Antibody mutations against a saurian chemokine-like protein

The target is a chemokine interleukin-8-like domain-containing protein from Sauria: MDGKSVAVALFLYLVLMVGSEGKALVKTEGKGFQCLCITTHSKFIPPKAIQNVKLSQRGPRCKNVEIIATLKGGRQVCLEPTAPWVRLTVKAILAR

The starting antibody Fv, with heavy (H:) and light (L:) chains each numbered sequentially, is: VH: QVQLQQSRAELARPGASVKMSCKASGYSLTDYITQWVKQRPGQALEWIGYIDLEFDMKKNNQKFKDKATLTADKSSSTAYMQLSSLTSDDSAVYYCARFGSDMEYWGQGTTLTVSS VL: DIVLTQSPAILSVTPGDSVSLSCRASQSVYLFLHWYQQRSHESPRLLITYAKILASGIPSRFSGNGSGTDFTLNINSVETEDFGMYFCQQILDETSTFGGGTKLEIK

The two are predicted to dock like this:
Amino acid sequence: MDGKSVAVALFLYLVLMVGSEGKALVKTEGKGFQCLCITTHSKFIPPKAIQNVKLSQRGPRCKNVEIIATLKGGRQVCLEPTAPWVRLTVKAILAR
Amino acid sequence: QVQLQQSRAELARPGASVKMSCKASGYSLTDYITQWVKQRPGQALEWIGYIDLEFDMKKNNQKFKDKATLTADKSSSTAYMQLSSLTSDDSAVYYCARFGSDMEYWGQGTTLTVSS
Amino acid sequence: DIVLTQSPAILSVTPGDSVSLSCRASQSVYLFLHWYQQRSHESPRLLITYAKILASGIPSRFSGNGSGTDFTLNINSVETEDFGMYFCQQILDETSTFGGGTKLEIK
Repeated sequence: MDGKSVAVALFLYLVLMVGSEGKALVKTEGKGFQCLCITTHSKFIPPKAIQNVKLSQRGPRCKNVEIIATLKGGRQVCLEPTAPWVRLTVKAILAR
Repeated sequence: QVQLQQSRAELARPGASVKMSCKASGYSLTDYITQWVKQRPGQALEWIGYIDLEFDMKKNNQKFKDKATLTADKSSSTAYMQLSSLTSDDSAVYYCARFGSDMEYWGQGTTLTVSS
Repeated sequence: DIVLTQSPAILSVTPGDSVSLSCRASQSVYLFLHWYQQRSHESPRLLITYAKILASGIPSRFSGNGSGTDFTLNINSVETEDFGMYFCQQILDETSTFGGGTKLEIK
């Protein structure tokens, strides 16, 4: 195994171990999550292109807050809760 | 590293069409909205429209509905804007911009001159 | 379309002055408003996101306030590099719009 292959493998291992929630995810990866979202999107979507949002709180079946947007046309997208535009969009839609 | 390189200045006659390019590097064109903006000399920014390749969404300002056509080519990482039926009112600088984060990137602008 | 009205159209100041630029929307845009700077012969530069959040790399003398229909861009102690045009943009609607701009010029 050459030095570049070892460095890449070590980097990937360290990223998995050092991530803020990586150790928790590693310990729970063997358990079935019942979260609807596998990945989240941080890309901005104009709020008026979003038909509605559905919030799911942390609970026994999913340890994550989930924000699921339905776009015009019916497509559903999981939104990244930490993105500033997402938080503002949820607030704006709830105020309607 | 993130860069939007726009095509060179265009000189066109009334009634013609031009197609401008906006080549994105340092990111995937599908990961961000690309917007297009017009600015005539000494005047305000005018929003033309946007394209979102991930969700197959796009929208033009009604003013540009029949004037501007927005497209993109994922394989070349290039967004395009075609302007048709050119008049002297289309003489302006045109910008593309990566939109939707706290760090936007703008192209350098393409100057279009429409002269008889 | 949501109309953004910027005032004043021209603001003449001496370096070191503190200034406020206004942007008013024809209907509520909540916090979905950005501010841009454009120096002569340059592309626009993002200053403020979502009415109040300083964009990356922007000096802290810039700040934004407001929500709904009334928004203000503040520049504390104007520097010579700050002269140019300032635009607001609403990003609530799919059809985005810009304000008419405020020219900040040296007195």

All structures and effects described here are a model's predictions and have not been checked by experiment.

1. Should we mutate L:Leu31 to Gly and L:Ile91 to Val, recognition of the target is predicted to improve. Both side chains shrink. L:Gly31 gives up most of the leucine's contact with Leu88 (residues without a prefix are the target's), while L:Val91 still rests against Phe44. Elsewhere, H:Phe55 picks up His41. Less bulk may let the antibody settle closer, though we cannot credit either mutation alone. This design becomes our reference, the best so far, on which we build.

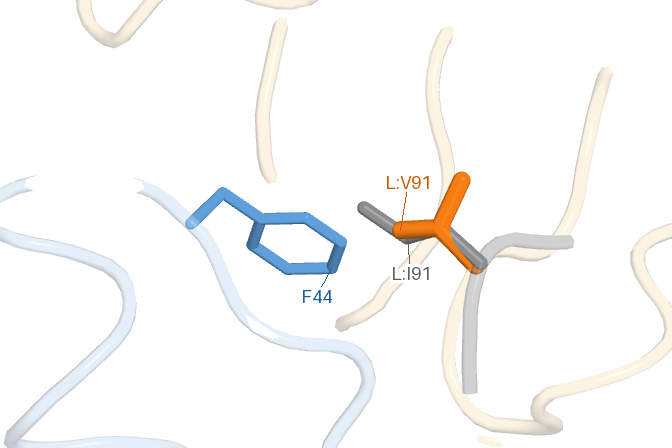
L:Ile91 to Val beside Phe44, with the old side chain in gray, the new one in orange and the target in blue. Dashes in these pictures mark polar contacts in a single prediction; the description keeps to bonds found in a majority of the models.

2. L:Tyr50 to Trp: predicted binding deteriorates sharply versus the reference. In the second light-chain loop, both rings touch Phe44, Pro84, Trp85 and Leu88, and the variant even adds a salt bridge from L:Asp93 to Lys48. The contacts do not explain the loss; perhaps the larger indole fits this hydrophobic patch poorly. We keep the tyrosine.

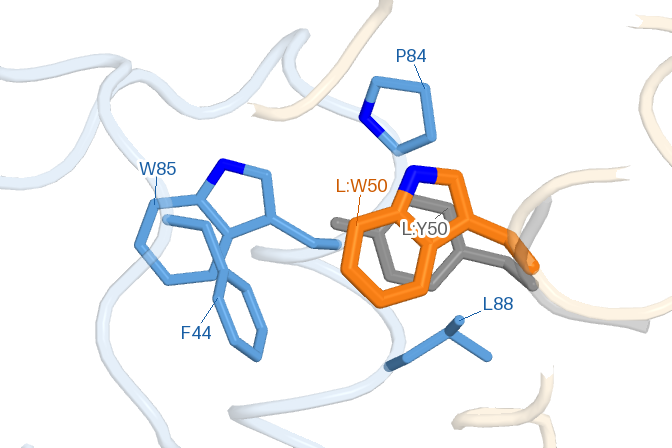
L:Tyr50 to Trp among Phe44, Pro84, Trp85 and Leu88.

3. The H:Asp52 to Tyr mutation enhances predicted affinity for the target. The aspartate, in the second heavy-chain loop, forms a salt bridge with Lys43; the tyrosine instead hydrogen-bonds to His41. H:Glu54 also loses its bridge to Lys43, and H:Tyr32 now lies against that lysine. So giving up salt bridges can pay, possibly because a larger, uncharged side chain is easier to bury here than a carboxylate. This is the new reference.

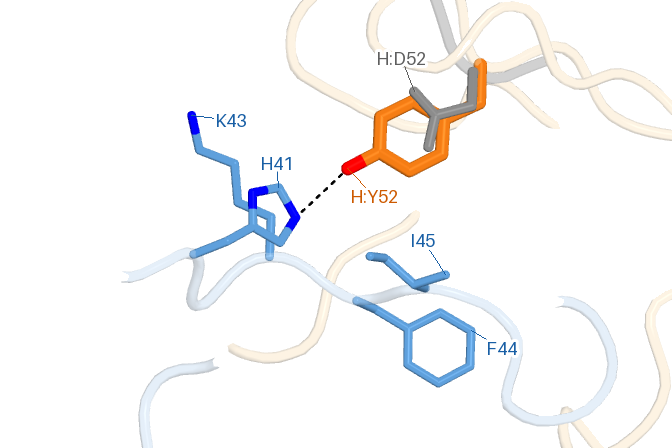
H:Asp52 to Tyr with His41, Lys43, Phe44 and Ile45.

4. The short version for H:Met57 to Ile: predicted binding is much worse. The methionine only grazes Ile45, Pro46 and Ala49, and the isoleucine only Ala49. The larger changes are in the light chain, where L:Leu92 loses its packing and backbone hydrogen bond with Lys48 and L:Phe32 loses Trp85, although L:Glu94 gains contact with Lys48. A stiffer, branched residue may shift how the whole antibody sits. Methionine stays.

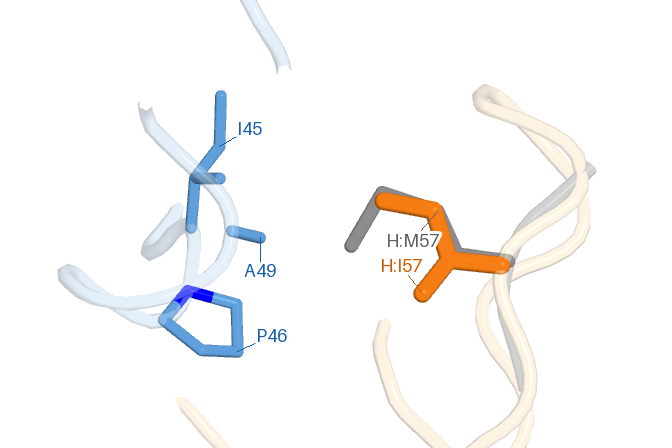
H:Met57 to Ile near Ile45, Pro46 and Ala49.

5. In this binder, mutating H:Tyr50 to Asn, H:Phe55 to Met and L:Gly31 to Met reduces predicted binding. The short asparagine loses the tyrosine's contact with Pro46. H:Met55 keeps His41, Ile45, Arg75 and Val77 but misses Leu71. L:Met31 regains Leu88, while its neighbour L:Phe32 slips off Trp85. Removing two aromatic rings from largely nonpolar surfaces is a plausible cost, but the effects cannot be separated, and we take none of these forward.

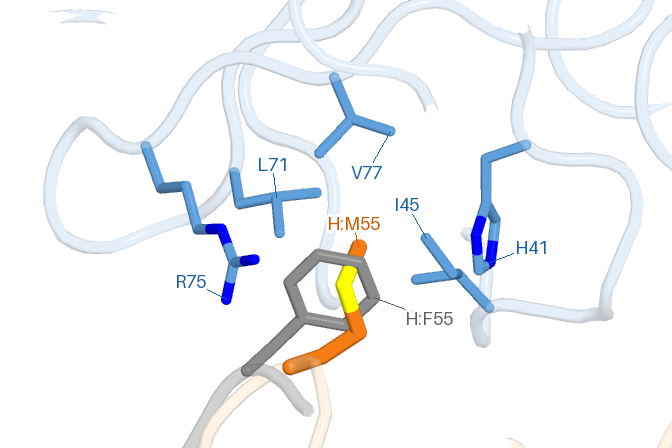
H:Phe55 to Met with His41, Ile45, Leu71, Arg75 and Val77.

6. Should we change H:Tyr32 to Phe, recognition is expected to continue essentially unaltered. Either ring in this first heavy-chain loop lies against Lys43, which suggests that the ring makes the contact and the hydroxyl adds little. The reference keeps its tyrosine.

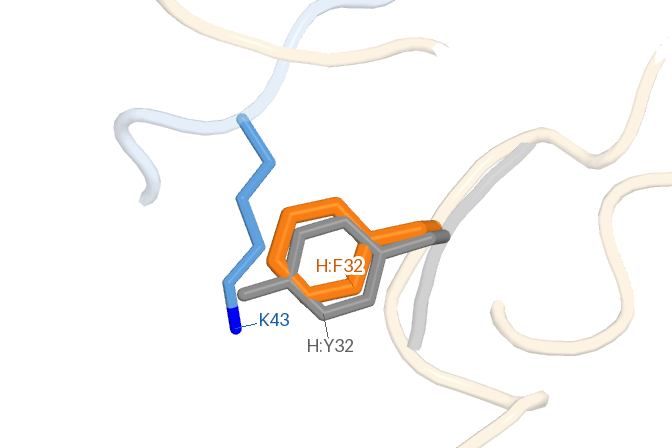
H:Tyr32 to Phe next to Lys43.

7. H:Thr30 to Ala, H:Glu104 to Gln and L:Leu92 to Tyr: predicted binding improves over the reference. Neither heavy-chain position holds a steady contact before or after. L:Tyr92, in the third light-chain loop, keeps the leucine's packing on Pro47 and Lys48 and its backbone hydrogen bond to Lys48, and L:Tyr50 gains contact with Pro84. A broad ring may cover the proline and lysine better, but the heavy-chain mutations could also act indirectly. All three enter the reference.

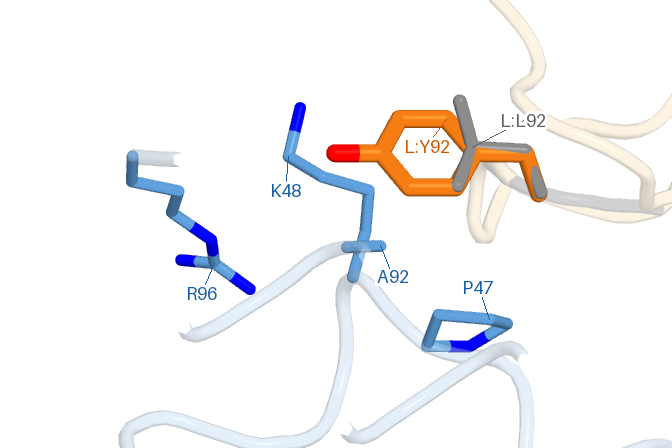
L:Leu92 to Tyr with Pro47, Lys48, Ala92 and Arg96.

8. The L:Glu94 to Arg mutation greatly reduces predicted affinity. The glutamate touches Ala49 and forms a salt bridge with Lys72. Arginine does neither and lies against Lys48 instead, and L:Tyr50 loses Pro84. We have put a positive charge near two lysines, so the likely cause is repulsion on top of the lost bridge. Glutamate stays.

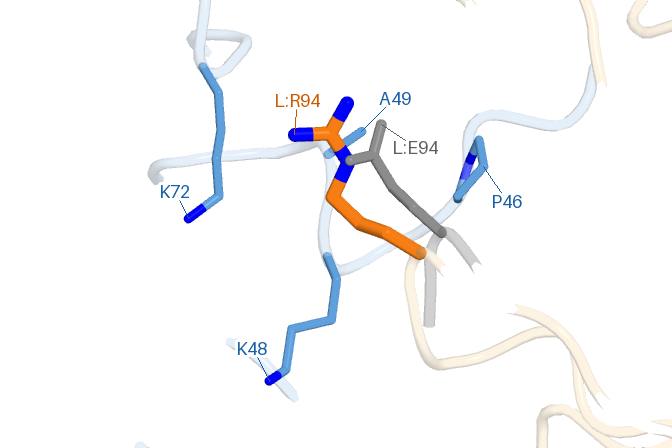
L:Glu94 to Arg with Pro46, Lys48, Ala49 and Lys72.

9. The short version for H:Tyr52 to Leu, L:Phe32 to Tyr and L:Ile53 to Arg: binding is expected to be far worse. H:Leu52 drops the hydrogen bond to His41, and L:Arg53 touches Pro84 as the isoleucine does. L:Tyr32 retains the packing on Phe44, Pro47, Trp85, Leu88 and Thr89 and adds hydrogen bonds to the backbone of the last three and to the Thr89 side chain. H:Asp31 also gains a bridge to Lys43. These gains do not explain the outcome. Burying a hydroxyl against an already hydrogen-bonded helix may be costly, as may the new charge. The reference stands.

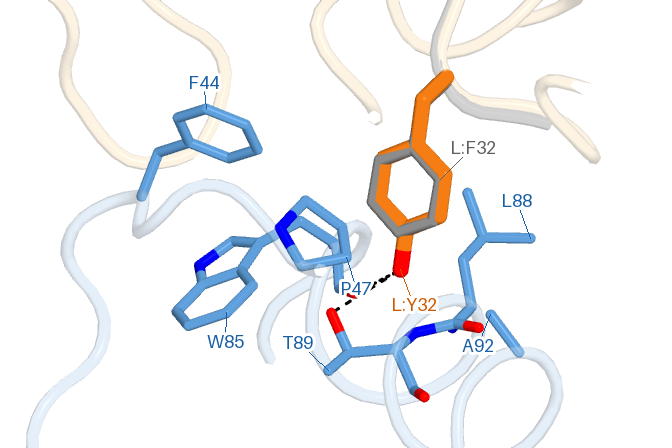
L:Phe32 to Tyr among Phe44, Pro47, Trp85, Leu88, Thr89 and Ala92.

10. In this binder, H:Ile33 to Phe with H:Tyr52 to Leu does not appreciably alter predicted binding. The phenylalanine covers Phe44 and Pro46, just as the isoleucine does. The leucine gives up His41 and merely brushes Phe44 and Ile45, while H:Asp31 bridges to Lys43 and H:Met57 meets Ala49. Each mutation could be harmless, or the two could cancel. We adopt neither.

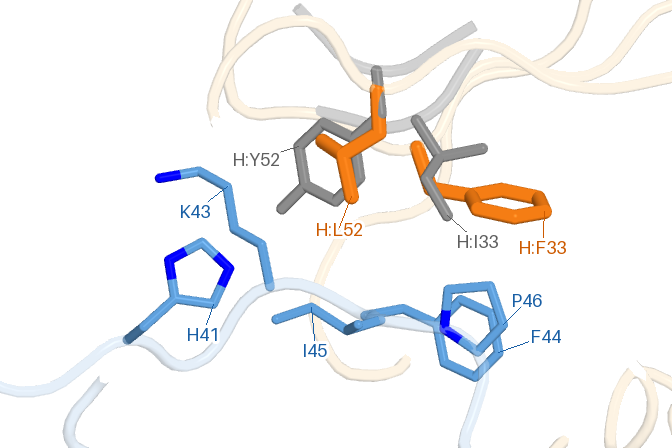
H:Ile33 to Phe and H:Tyr52 to Leu with His41, Lys43, Phe44, Ile45 and Pro46.

11. Should we mutate H:Tyr32 to Trp, L:Val91 to Asp and L:Tyr92 to His, recognition is predicted to deteriorate severely. In the reference, these positions touch Lys43, Phe44, and Pro47 with Lys48, respectively. The variant cannot be placed reliably on the target, so we have no new contacts to read. A carboxylate against the ring of Phe44 is a natural suspect, but that is only chemical inference. We discard all three.

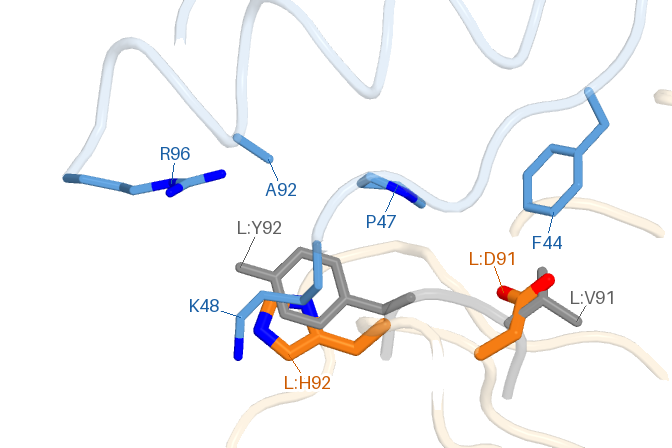
L:Tyr92 to His and L:Val91 to Asp, laid onto the earlier design's pose, with Phe44, Pro47, Lys48, Ala92 and Arg96.

12. L:Phe32 to Tyr and L:Val91 to His: predicted binding falls far below the reference. The tyrosine again hydrogen-bonds to the helix, at Trp85 and Thr89, but no longer packs against those two residues. The histidine still touches Phe44. Two backbone hydrogen bonds disappear, H:Gly100 to Phe44 and L:Tyr92 to Lys48, and L:Glu94 leaves Ala49. Added bulk and polarity around Phe44 may push the target's loop out of place, though neither mutation is tested alone. The reference is unchanged.

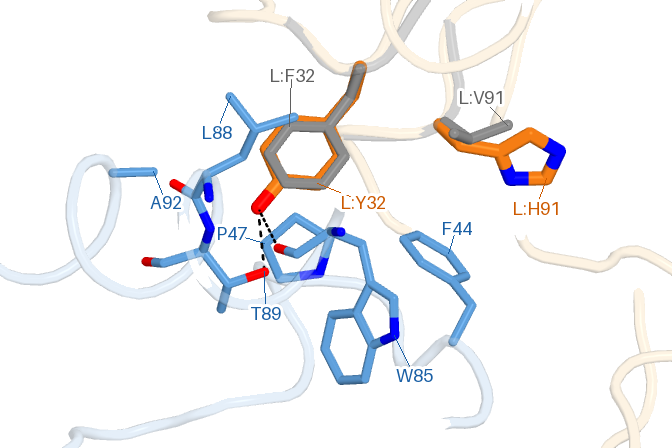
L:Phe32 to Tyr and L:Val91 to His, with the old binder laid onto the new pose, beside Phe44, Pro47, Trp85, Leu88, Thr89 and Ala92.

13. The H:Tyr52 to Leu mutation, on its own, is about neutral for predicted affinity. The leucine makes no lasting contact, L:Glu94 gains Pro46 and L:Tyr50 loses Pro84. The hydrogen bond to His41 therefore looks dispensable, and the gain in step 3 may owe more to replacing the aspartate. It also points to the light-chain mutations for the loss in step 9. We keep the tyrosine.

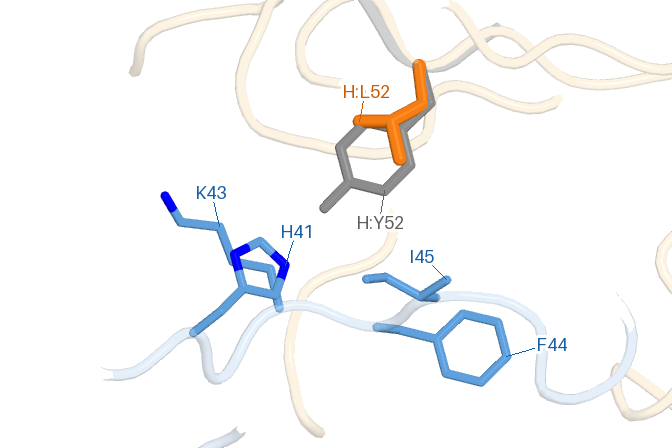
H:Tyr52 to Leu with His41, Lys43, Phe44 and Ile45.

14. The short version for H:Tyr52 to Asn and L:Asp93 to Tyr: predicted binding is much weaker. The asparagine has no stable partner on the target. The aspartate only skims Pro46 and Lys48, whereas its replacement packs against Lys48, and the backbone bond from H:Gly100 to Phe44 is lost. Since leucine manages without His41, the cost may lie in a small polar residue at H:52, or in removing an acid near Lys48. Neither mutation is kept.

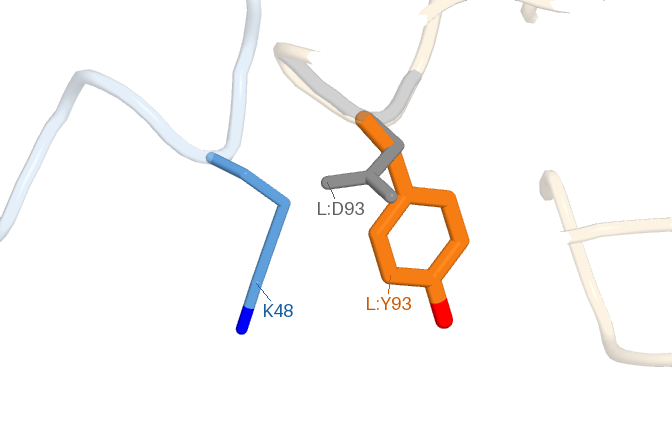
L:Asp93 to Tyr beside Lys48.

15. In this binder, H:Ser101 to Thr leaves predicted binding about where it is. The serine, in the third heavy-chain loop, lightly touches Ser42 through Phe44 and Ala83 through Trp85. Threonine packs against Ser42 and Ala83 and hydrogen-bonds to both the side chain and backbone of Ser42. But H:Ile33 loses Phe44 and L:Tyr50 loses Pro84, so gains and losses may balance. Serine stays.

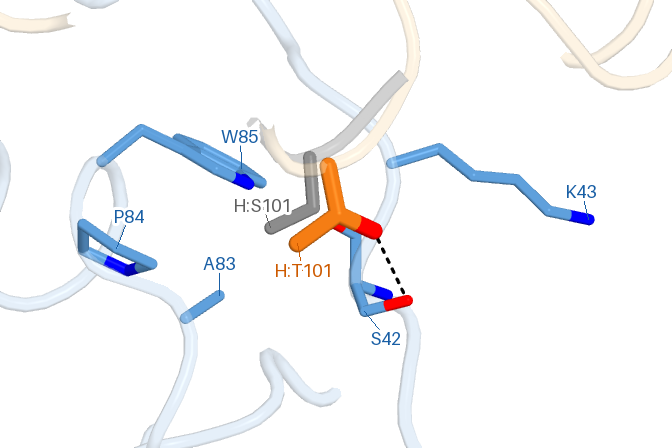
H:Ser101 to Thr with Ser42, Lys43, Ala83, Pro84 and Trp85.

16. Should we change H:Ile33 to Phe alone, recognition is expected to stay much the same. Both side chains cover Phe44 and Pro46. Around the larger ring, H:Tyr52 gains Ile45 and a hydrogen bond to the Phe44 backbone, H:Met57 gains Ala49, and H:Tyr50 loses Pro46. The site seems to accept either hydrophobic shape, and we retain isoleucine.

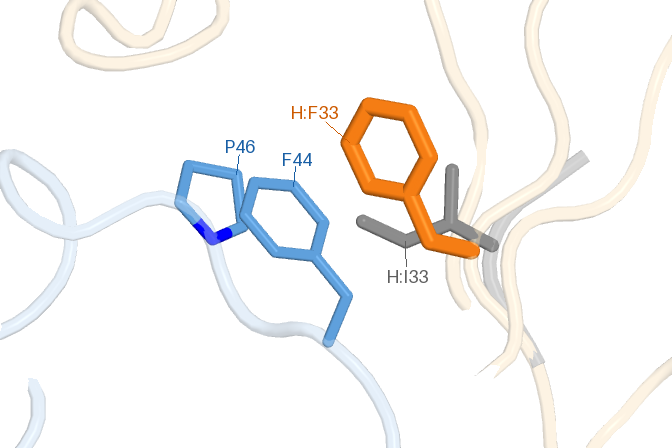
H:Ile33 to Phe against Phe44 and Pro46.

17. H:Tyr52 to Asp and L:Glu94 to Asp: predicted binding deteriorates versus the reference. H:Asp52 loses His41 without recovering its original bridge to Lys43. L:Asp94 keeps the charge but, one carbon shorter, gives up Lys72 and Ala49 and touches Lys48. The backbone bonds to Phe44 and Lys48 both go. Reach may matter as well as charge at L:94, although undoing step 3 could itself account for the loss. We keep neither.

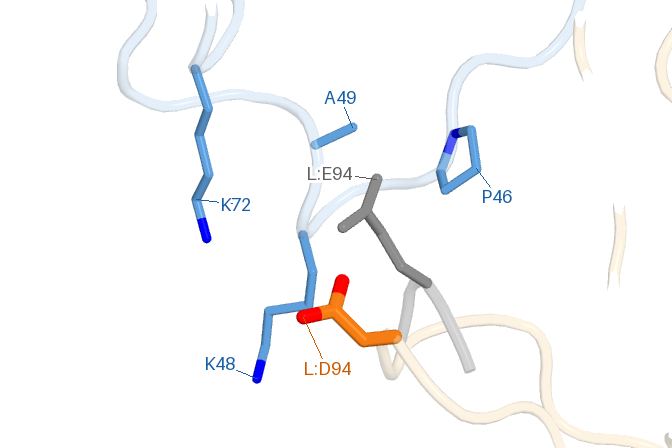
L:Glu94 to Asp with Pro46, Lys48, Ala49 and Lys72.

The best design overall is the reference from step 7, carrying H:Thr30 to Ala, H:Asp52 to Tyr, H:Glu104 to Gln, L:Leu31 to Gly, L:Ile91 to Val and L:Leu92 to Tyr. It is predicted to bind far better than the start, with a confidently modelled interface: VH: QVQLQQSRAELARPGASVKMSCKASGYSLADYITQWVKQRPGQALEWIGYIYLEFDMKKNNQKFKDKATLTADKSSSTAYMQLSSLTSDDSAVYYCARFGSDMQYWGQGTTLTVSS VL: DIVLTQSPAILSVTPGDSVSLSCRASQSVYGFLHWYQQRSHESPRLLITYAKILASGIPSRFSGNGSGTDFTLNINSVETEDFGMYFCQQVYDETSTFGGGTKLEIK

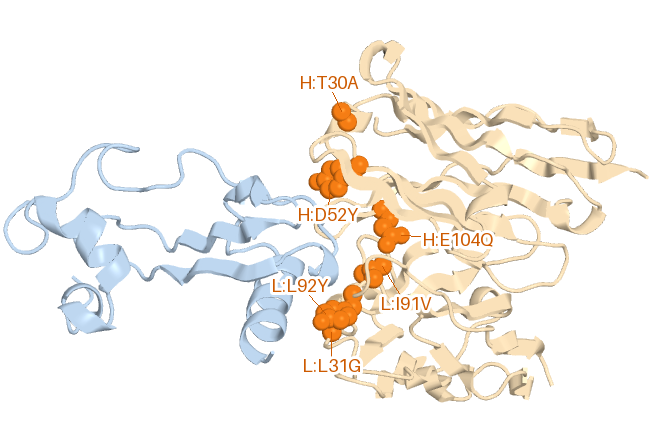
The whole final complex, with the target pale blue, the binder pale orange and the side chains that differ from the start as orange spheres.

So what does this target want? The predictions favor a snug, mostly hydrophobic surround for Phe44, supplied by H:Ile33, H:Phe99, L:Phe32, L:Tyr50 and a small nonpolar residue at L:91. The two light-chain rings also cover the helix around Trp85 and Leu88. On the heavy-chain side, H:Tyr50 covers Pro46, H:Phe55 spans His41, Ile45, Leu71, Arg75 and Val77, and H:Glu54 pairs with Arg75. Backbone hydrogen bonds from H:Gly100 to Phe44 and from L:Tyr92 to Lys48 hold the target's chain, and several variants predicted to be weaker lose one or both.

The predictions also favor glutamate at L:94 to reach Lys72, methionine over isoleucine at H:57, and a sizeable uncharged residue, tyrosine or leucine, at H:52. There is room for phenylalanine at H:32 or H:33 and for threonine at H:101. They argue against tryptophan at L:50, arginine at L:94 and aspartate at H:52 and, less certainly because these only appear in combinations, against tyrosine at L:32 and polar residues at L:91. In these models, extra hydrogen bonds and salt bridges count for less than preserving the fit around Phe44.